# Tuning a minibinder against a cystatin domain-containing protein

The target is a cystatin domain-containing protein from Apioideae.

Target sequence: MAQKYYILILLLSLSSIPGHFSDSAVGRKGLAGGWQAIKNANDPIIQEIGKFAVAAFNLVHNKNLVFQGVIKGETQIVAGTNFRLTISVKDMDVSMNVSINYQATVFDQPWTHTRNLTSFKPM

Starting binder sequence: MIKAYRFINSLDVPEEMKEHFKFLLRVHTGAPPGSEDAELPPEQEERDLQLAKSIALQYLSNQ

Structure prediction before any mutation:
Amino acid sequence: MAQKYYILILLLSLSSIPGHFSDSAVGRKGLAGGWQAIKNANDPIIQEIGKFAVAAFNLVHNKNLVFQGVIKGETQIVAGTNFRLTISVKDMDVSMNVSINYQATVFDQPWTHTRNLTSFKPM
Amino acid sequence: MIKAYRFINSLDVPEEMKEHFKFLLRVHTGAPPGSEDAELPPEQEERDLQLAKSIALQYLSNQ
């Protein structure tokens, strides 16, 4: 019953993208390197995705991180959108006065109501 | 971003996908929410339109 909400997911990341469309000469903009910087990280939806990442991490790892804000991030189009965000938090189990940064990756596909935290690690 | 939004609205895709494309366009151009009707210099409108086409092409060519 669980896992059926994970459609598919990284398998679709194997789909080819026409190299002529993107500047493939530098190689940094291939499928795995096709990350595009977010100019407006303060956008309410970006902040919401960051809050989701922290809440999902807290739930799975029994942590008490308090979301402070998304500092910056990138998106990657993969039959959905991967968000790679630098998120400021406070770890209330360690220090209430110290902010630390985590890098989170969230897959989001609103038209199927799919959102998954796929990576969350300290920077 | 009048031209870019008109292009996105013309696509034969679900409405939630159109809203997602508009969101991606907004955050990569730096536009604030609710600025879809703002008039911009012609060069900026064209850059926004090309970005919207790039977003749509990447999604549609993957699926």

None of these binders has been made or tested, so every structure and binding effect here is a prediction.

## Trial 1: Positions 19, 27 and 29

Changing the binder's Glu19 to Arg, Val27 to Ile and Thr29 to Ile, all in helix 2, raises predicted affinity. Ile27 keeps valine's backbone hydrogen bonds to target Lys39 and Asn40 and its packing against Asp43 and Ile46, while the larger side chain also reaches Ile38. Arg19 makes no lasting contact, and Ile29 only grazes target Lys39. Binder His20 and Leu24 gain contact with target Phe83, so closer packing may explain the benefit. This becomes the current lead.

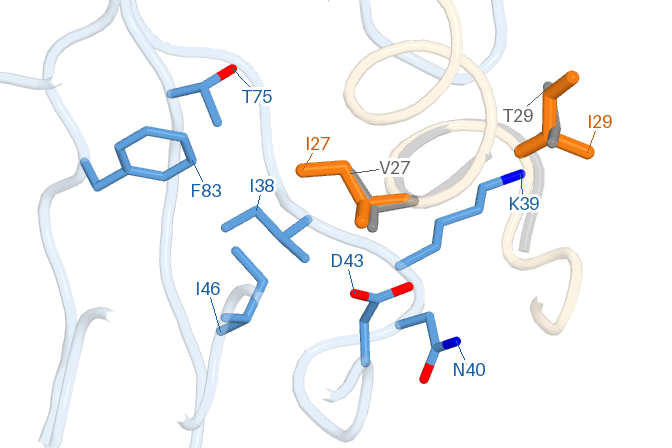
Val27 to Ile and Thr29 to Ile near target Ile38, Lys39 and Ile46, with the old binder overlaid on the new pose (old side chains gray, new orange, target blue). Throughout, dashed lines are the polar contacts of just the one model drawn; the text goes by what most predictions agree on, which may be fewer bonds.

## Trial 2: Positions 50 and 58

With Gln50 to Glu and Gln58 to Arg in helix 3, the binder is predicted to bind more weakly. Residue 50 trades target Ile17 for His20 and Phe21. Arg58 still meets target Ile77 but sits near Arg28, so repulsion between positive charges may contribute.

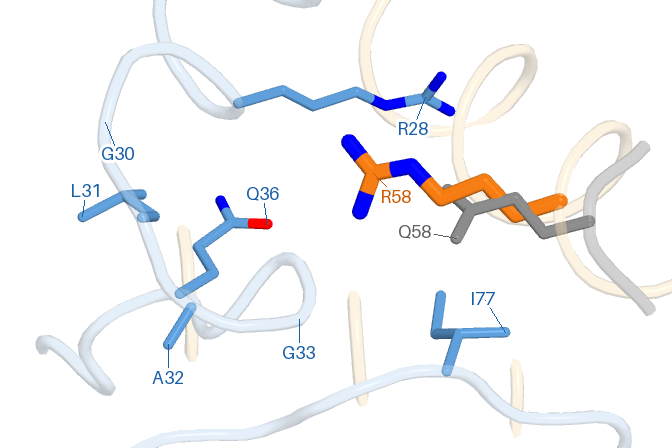
Gln58 to Arg beside target Arg28, Leu31 and Ile77.

## Trial 3: Positions 58 and 59

Gln58 to Asn and Tyr59 to Trp make the modelled interface deteriorate sharply. In the current lead, these helix 3 residues rest against target Ile77, and Tyr59 hydrogen-bonds to target Gly80 and Thr81. Tryptophan is bulkier and lacks tyrosine's hydroxyl, but the variant cannot be placed reliably, leaving the cause uncertain.

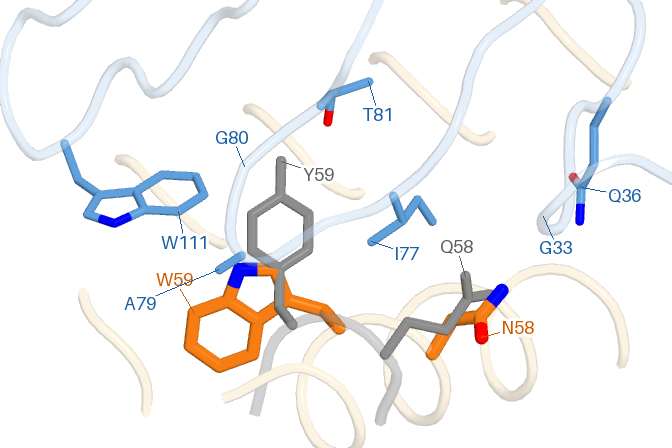
Gln58 to Asn and Tyr59 to Trp near target Ile77, Thr81 and Trp111.

## Trial 4: Position 20

Changing His20 to Met in helix 2 gives far lower predicted affinity. The histidine hydrogen-bonds to target Thr81 and nestles against Phe83, Pro110 and Trp111. No dependable binding arrangement emerges with methionine, suggesting that a flexible, nonpolar chain cannot replace this polar ring.

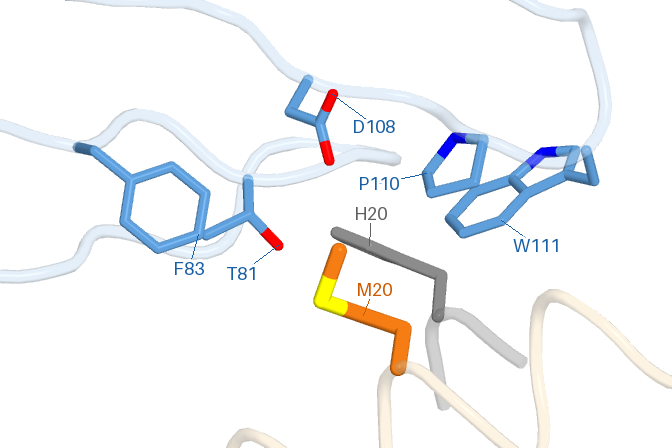
His20 to Met among target Thr81, Phe83, Pro110 and Trp111.

## Trial 5: Position 29

When Ile29 to Thr restores the starting residue, the modelled interface deteriorates. Either side chain only brushes target Lys39, so local contacts do not explain why. Binder Asp12 and Leu24 lose their respective contacts with target Tyr6 and Phe83, hinting that Ile29 helps indirectly, perhaps by steadying helix 2.

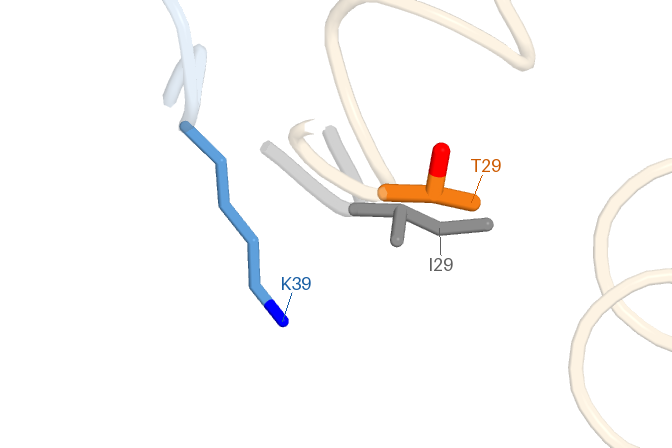
Ile29 to Thr next to target Lys39.

## Trial 6: Position 23

Phe23 to Leu in helix 2 leaves predicted affinity about the same. The ring touches target Asp43, Ile45, Ile46 and Phe83, whereas the smaller leucine reaches only Ile45. New packing of binder Leu24 against target Thr75 and Ile77 may compensate. The current lead keeps Phe23.

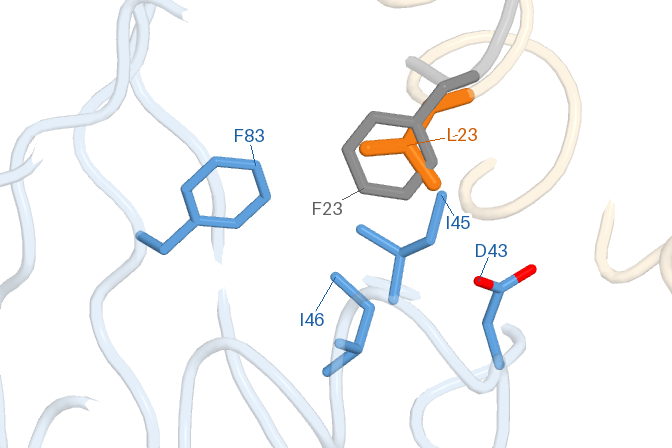
Phe23 to Leu with target Asp43, Ile45, Ile46 and Phe83.

## Trial 7: Positions 17 and 57

A binder carrying Met17 to Leu and Leu57 to Phe is predicted to bind more weakly. In helix 2, residue 17 stays against target Trp111. In helix 3, Leu57 lies against target Ile7, Leu10 and Leu11, but Phe57 merely skims Arg28, and the binder shifts. Losing that hydrophobic packing is a plausible cause, though neither change is tested alone.

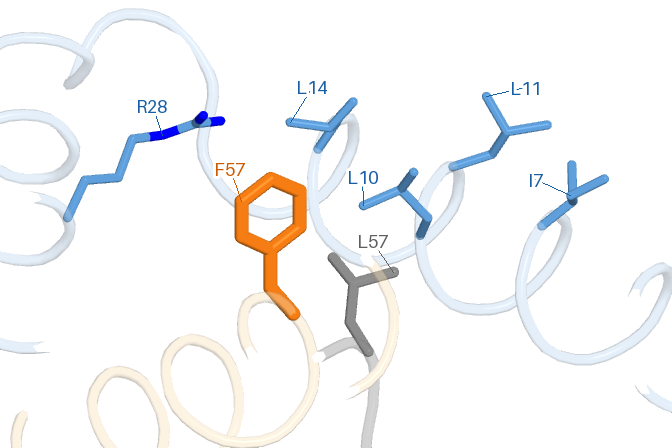
Leu57 to Phe with target Ile7, Leu10, Leu11 and Arg28.

## Trial 8: Positions 11, 17 and 30

After Leu11 to Arg, Met17 to Arg and Gly30 to Val, predicted affinity is much lower. Loop residues 11 and 30 hardly touch the target in the current lead, while Met17 leans on target Trp111. A charge may suit that hydrophobic contact poorly, and valine may strain a glycine loop, but there is no trustworthy complex to inspect.

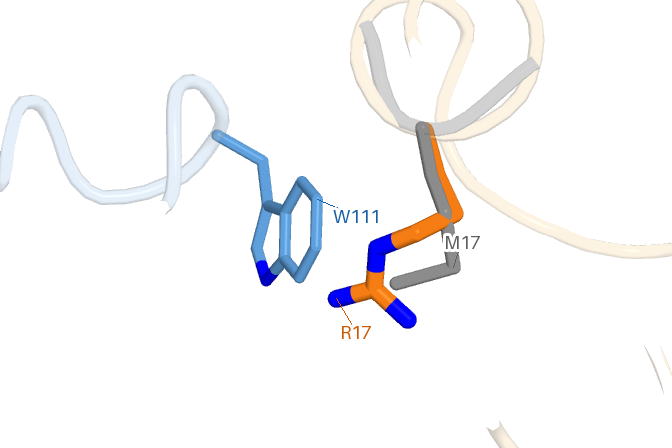
Met17 to Arg beside target Trp111, with the variant overlaid on the earlier pose.

## Trial 9: Positions 23 and 33

Pairing Phe23 to Trp with Pro33 to Glu makes the modelled interface deteriorate severely, leaving the binder's position unresolved. Tryptophan may crowd the hydrophobic patch around target Ile45 and Ile46. Glutamate, meanwhile, replaces a rigid loop residue that rests on target Pro44. Either could be responsible.

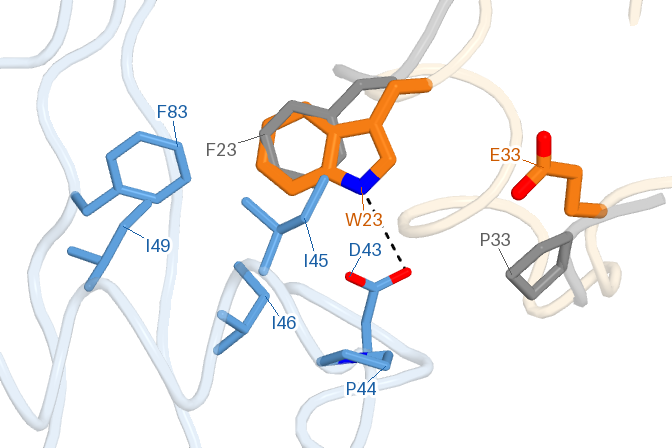
Phe23 to Trp and Pro33 to Glu near target Pro44, Ile45, Ile46 and Phe83.

## Trial 10: Positions 50 and 51

With Gln50 to Phe and Leu51 to Ala in helix 3, predicted affinity is essentially unchanged. Phe50 keeps contact with target Ile17 and adds Leu14, while binder residue 51 remains peripheral. The added hydrophobic contact brings no evident net benefit, and neither change is kept.

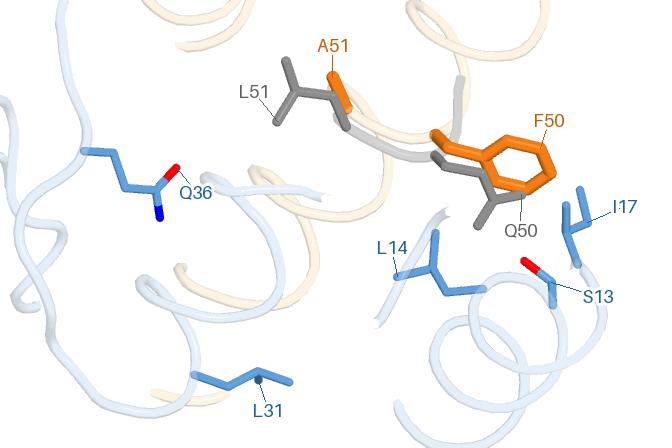
Gln50 to Phe and Leu51 to Ala near target Leu14, Ile17 and Gln36.

## Trial 11: Positions 11 and 59

Leu11 to Tyr and Tyr59 to Leu together lower predicted affinity. Tyr11 finds no stable partner. Leu59 still touches target Ile77 and Gly80 but gives up Trp111 and tyrosine's hydrogen bonds. Contacts with target Tyr6 and Leu10 are also lost elsewhere, so the cost may be spread across several sites.

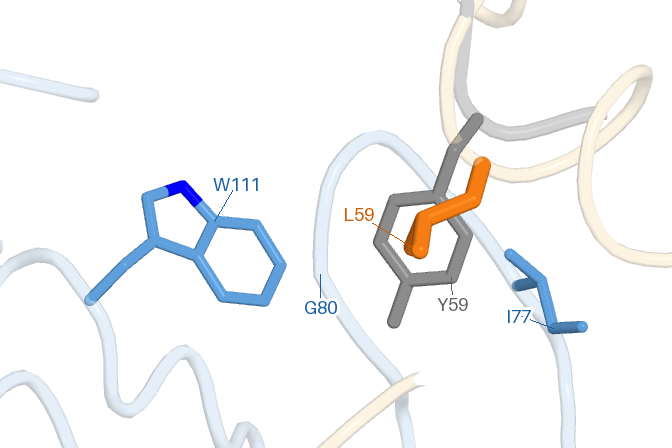
Tyr59 to Leu with target Ile77, Gly80 and Trp111, the old binder overlaid on the new pose.

## Trial 12: Positions 26, 53 and 55

With Arg26 to Leu, Lys53 to Arg and Ile55 to Arg, the binder is predicted to bind far more weakly. Leucine cannot form the salt bridge linking Arg26 in helix 2 to target Asp43. The helix 3 changes may also disturb Lys53's hydrogen bond to target Ser13 and bring charge near target Ile77. Without a reliable model of the complex, these remain possibilities.

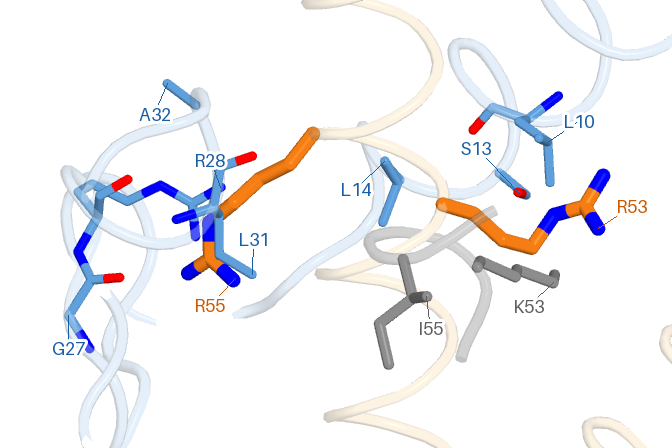
Lys53 to Arg and Ile55 to Arg near target Leu10, Ser13 and Arg28, with the variant overlaid on the earlier pose.

## Trial 13: Position 62

Changing Asn62 to Trp at the end of helix 3 lowers predicted affinity. Asparagine hydrogen-bonds to the backbone of target Ile77 and touches Ala79. A large ring may fit poorly so close to the backbone, although the variant's placement is uncertain.

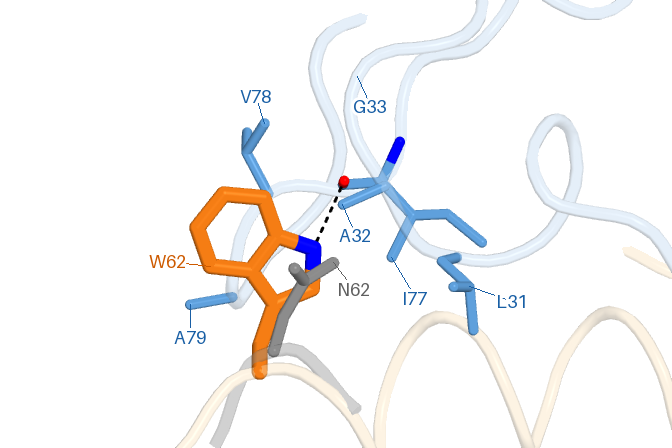
Asn62 to Trp beside target Ile77, Val78 and Ala79.

## Trial 14: Position 59

With Tyr59 to Ile, the binder is predicted to bind far more tightly. Isoleucine gives up tyrosine's hydrogen bonds but retains packing against target Ile77, Gly80 and, unlike Leu59, Trp111. The binder shifts, losing contacts with target Tyr6 and Leu10 while gaining others with Tyr5, Leu12 and Ile49. The compact, branched side chain may let it settle more snugly. This becomes the current lead.

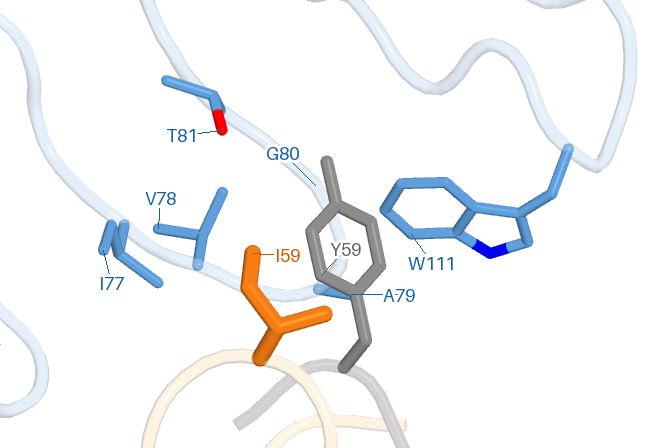
Tyr59 to Ile among target Ile77, Gly80, Thr81 and Trp111.

## Trial 15: Positions 7, 51 and 56

Phe7 to Tyr, Leu51 to Met and Ala56 to Tyr send predicted affinity much lower. Residue 7, in helix 1, loses target Leu12, Tyr56 finds no steady partner, and Met51 only grazes target Gln36. Other contacts with target Tyr5, Leu12 and Ile49 disappear too. The larger, more polar tyrosines may disrupt packing around target Leu12.

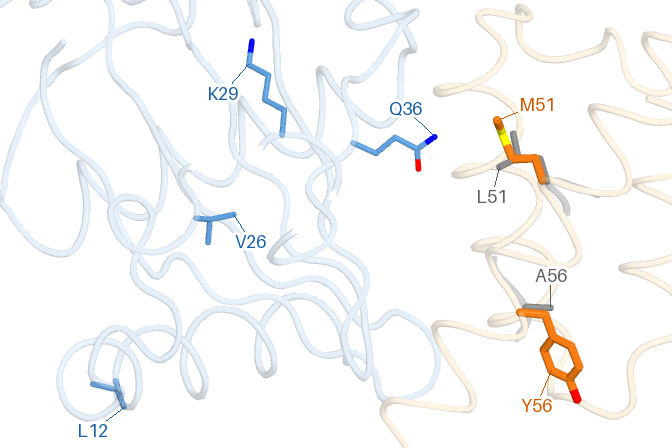
Leu51 to Met and Ala56 to Tyr with target Leu12, Val26 and Gln36.

## Trial 16: Positions 16 and 56

After Glu16 to Asp and Ala56 to Ile, the modelled interface improves. Asp16, in helix 2, keeps glutamate's contacts with target Pro110 and Trp111. Ile56, in helix 3, presses against target Leu12, which alanine scarcely reaches, and binder Leu60 gains a backbone hydrogen bond to target Gln3. Fuller hydrophobic packing could explain the gain, though neither change is isolated. Both are kept.

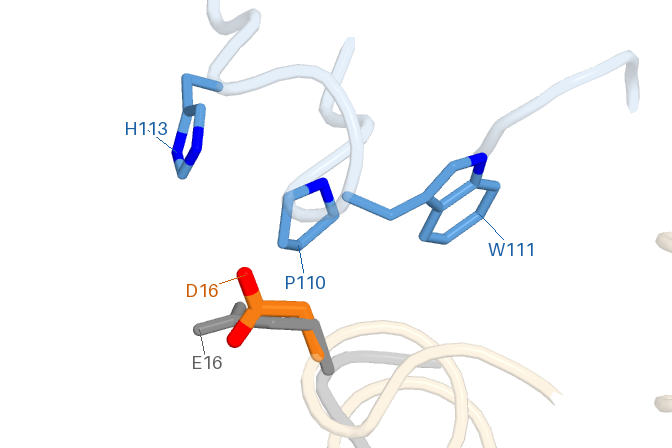
Glu16 to Asp near target Pro110, Trp111 and His113.

## The resulting design

The best design comes from trial 16 and is predicted to bind far more tightly than the starting binder. It carries Glu16 to Asp, Glu19 to Arg, Val27 to Ile, Thr29 to Ile, Ala56 to Ile and Tyr59 to Ile.

Final binder sequence: MIKAYRFINSLDVPEDMKRHFKFLLRIHIGAPPGSEDAELPPEQEERDLQLAKSIILQILSNQ

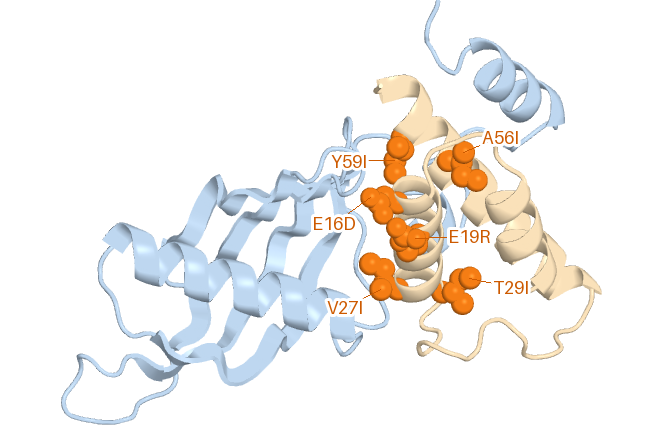
The final complex, with the target pale blue, the binder pale orange and changed side chains as orange spheres.

## What this target wants

On binder helix 2, the predictions favor polar anchors amid hydrophobic packing: His20 at target Thr81, and probably Arg26 at target Asp43. Binder Ile27 bonds to the target backbone, as does the untested His28. Position 23 accepts phenylalanine or leucine against target Ile45, and position 29 prefers isoleucine to threonine despite little direct contact.

On helix 3, they favor branched hydrophobic side chains, most clearly Ile59 against target Ile77 and Trp111, and more tentatively Ile56 and Leu57 against target Leu12. Small, polar asparagine suits position 62.

The predictions argue against methionine at binder position 20 and tryptophan at 62. Combined changes also suggest avoiding tryptophan at 23 or 59, aromatic rings at 56 or 57, and arginine at 17, 55 or 58.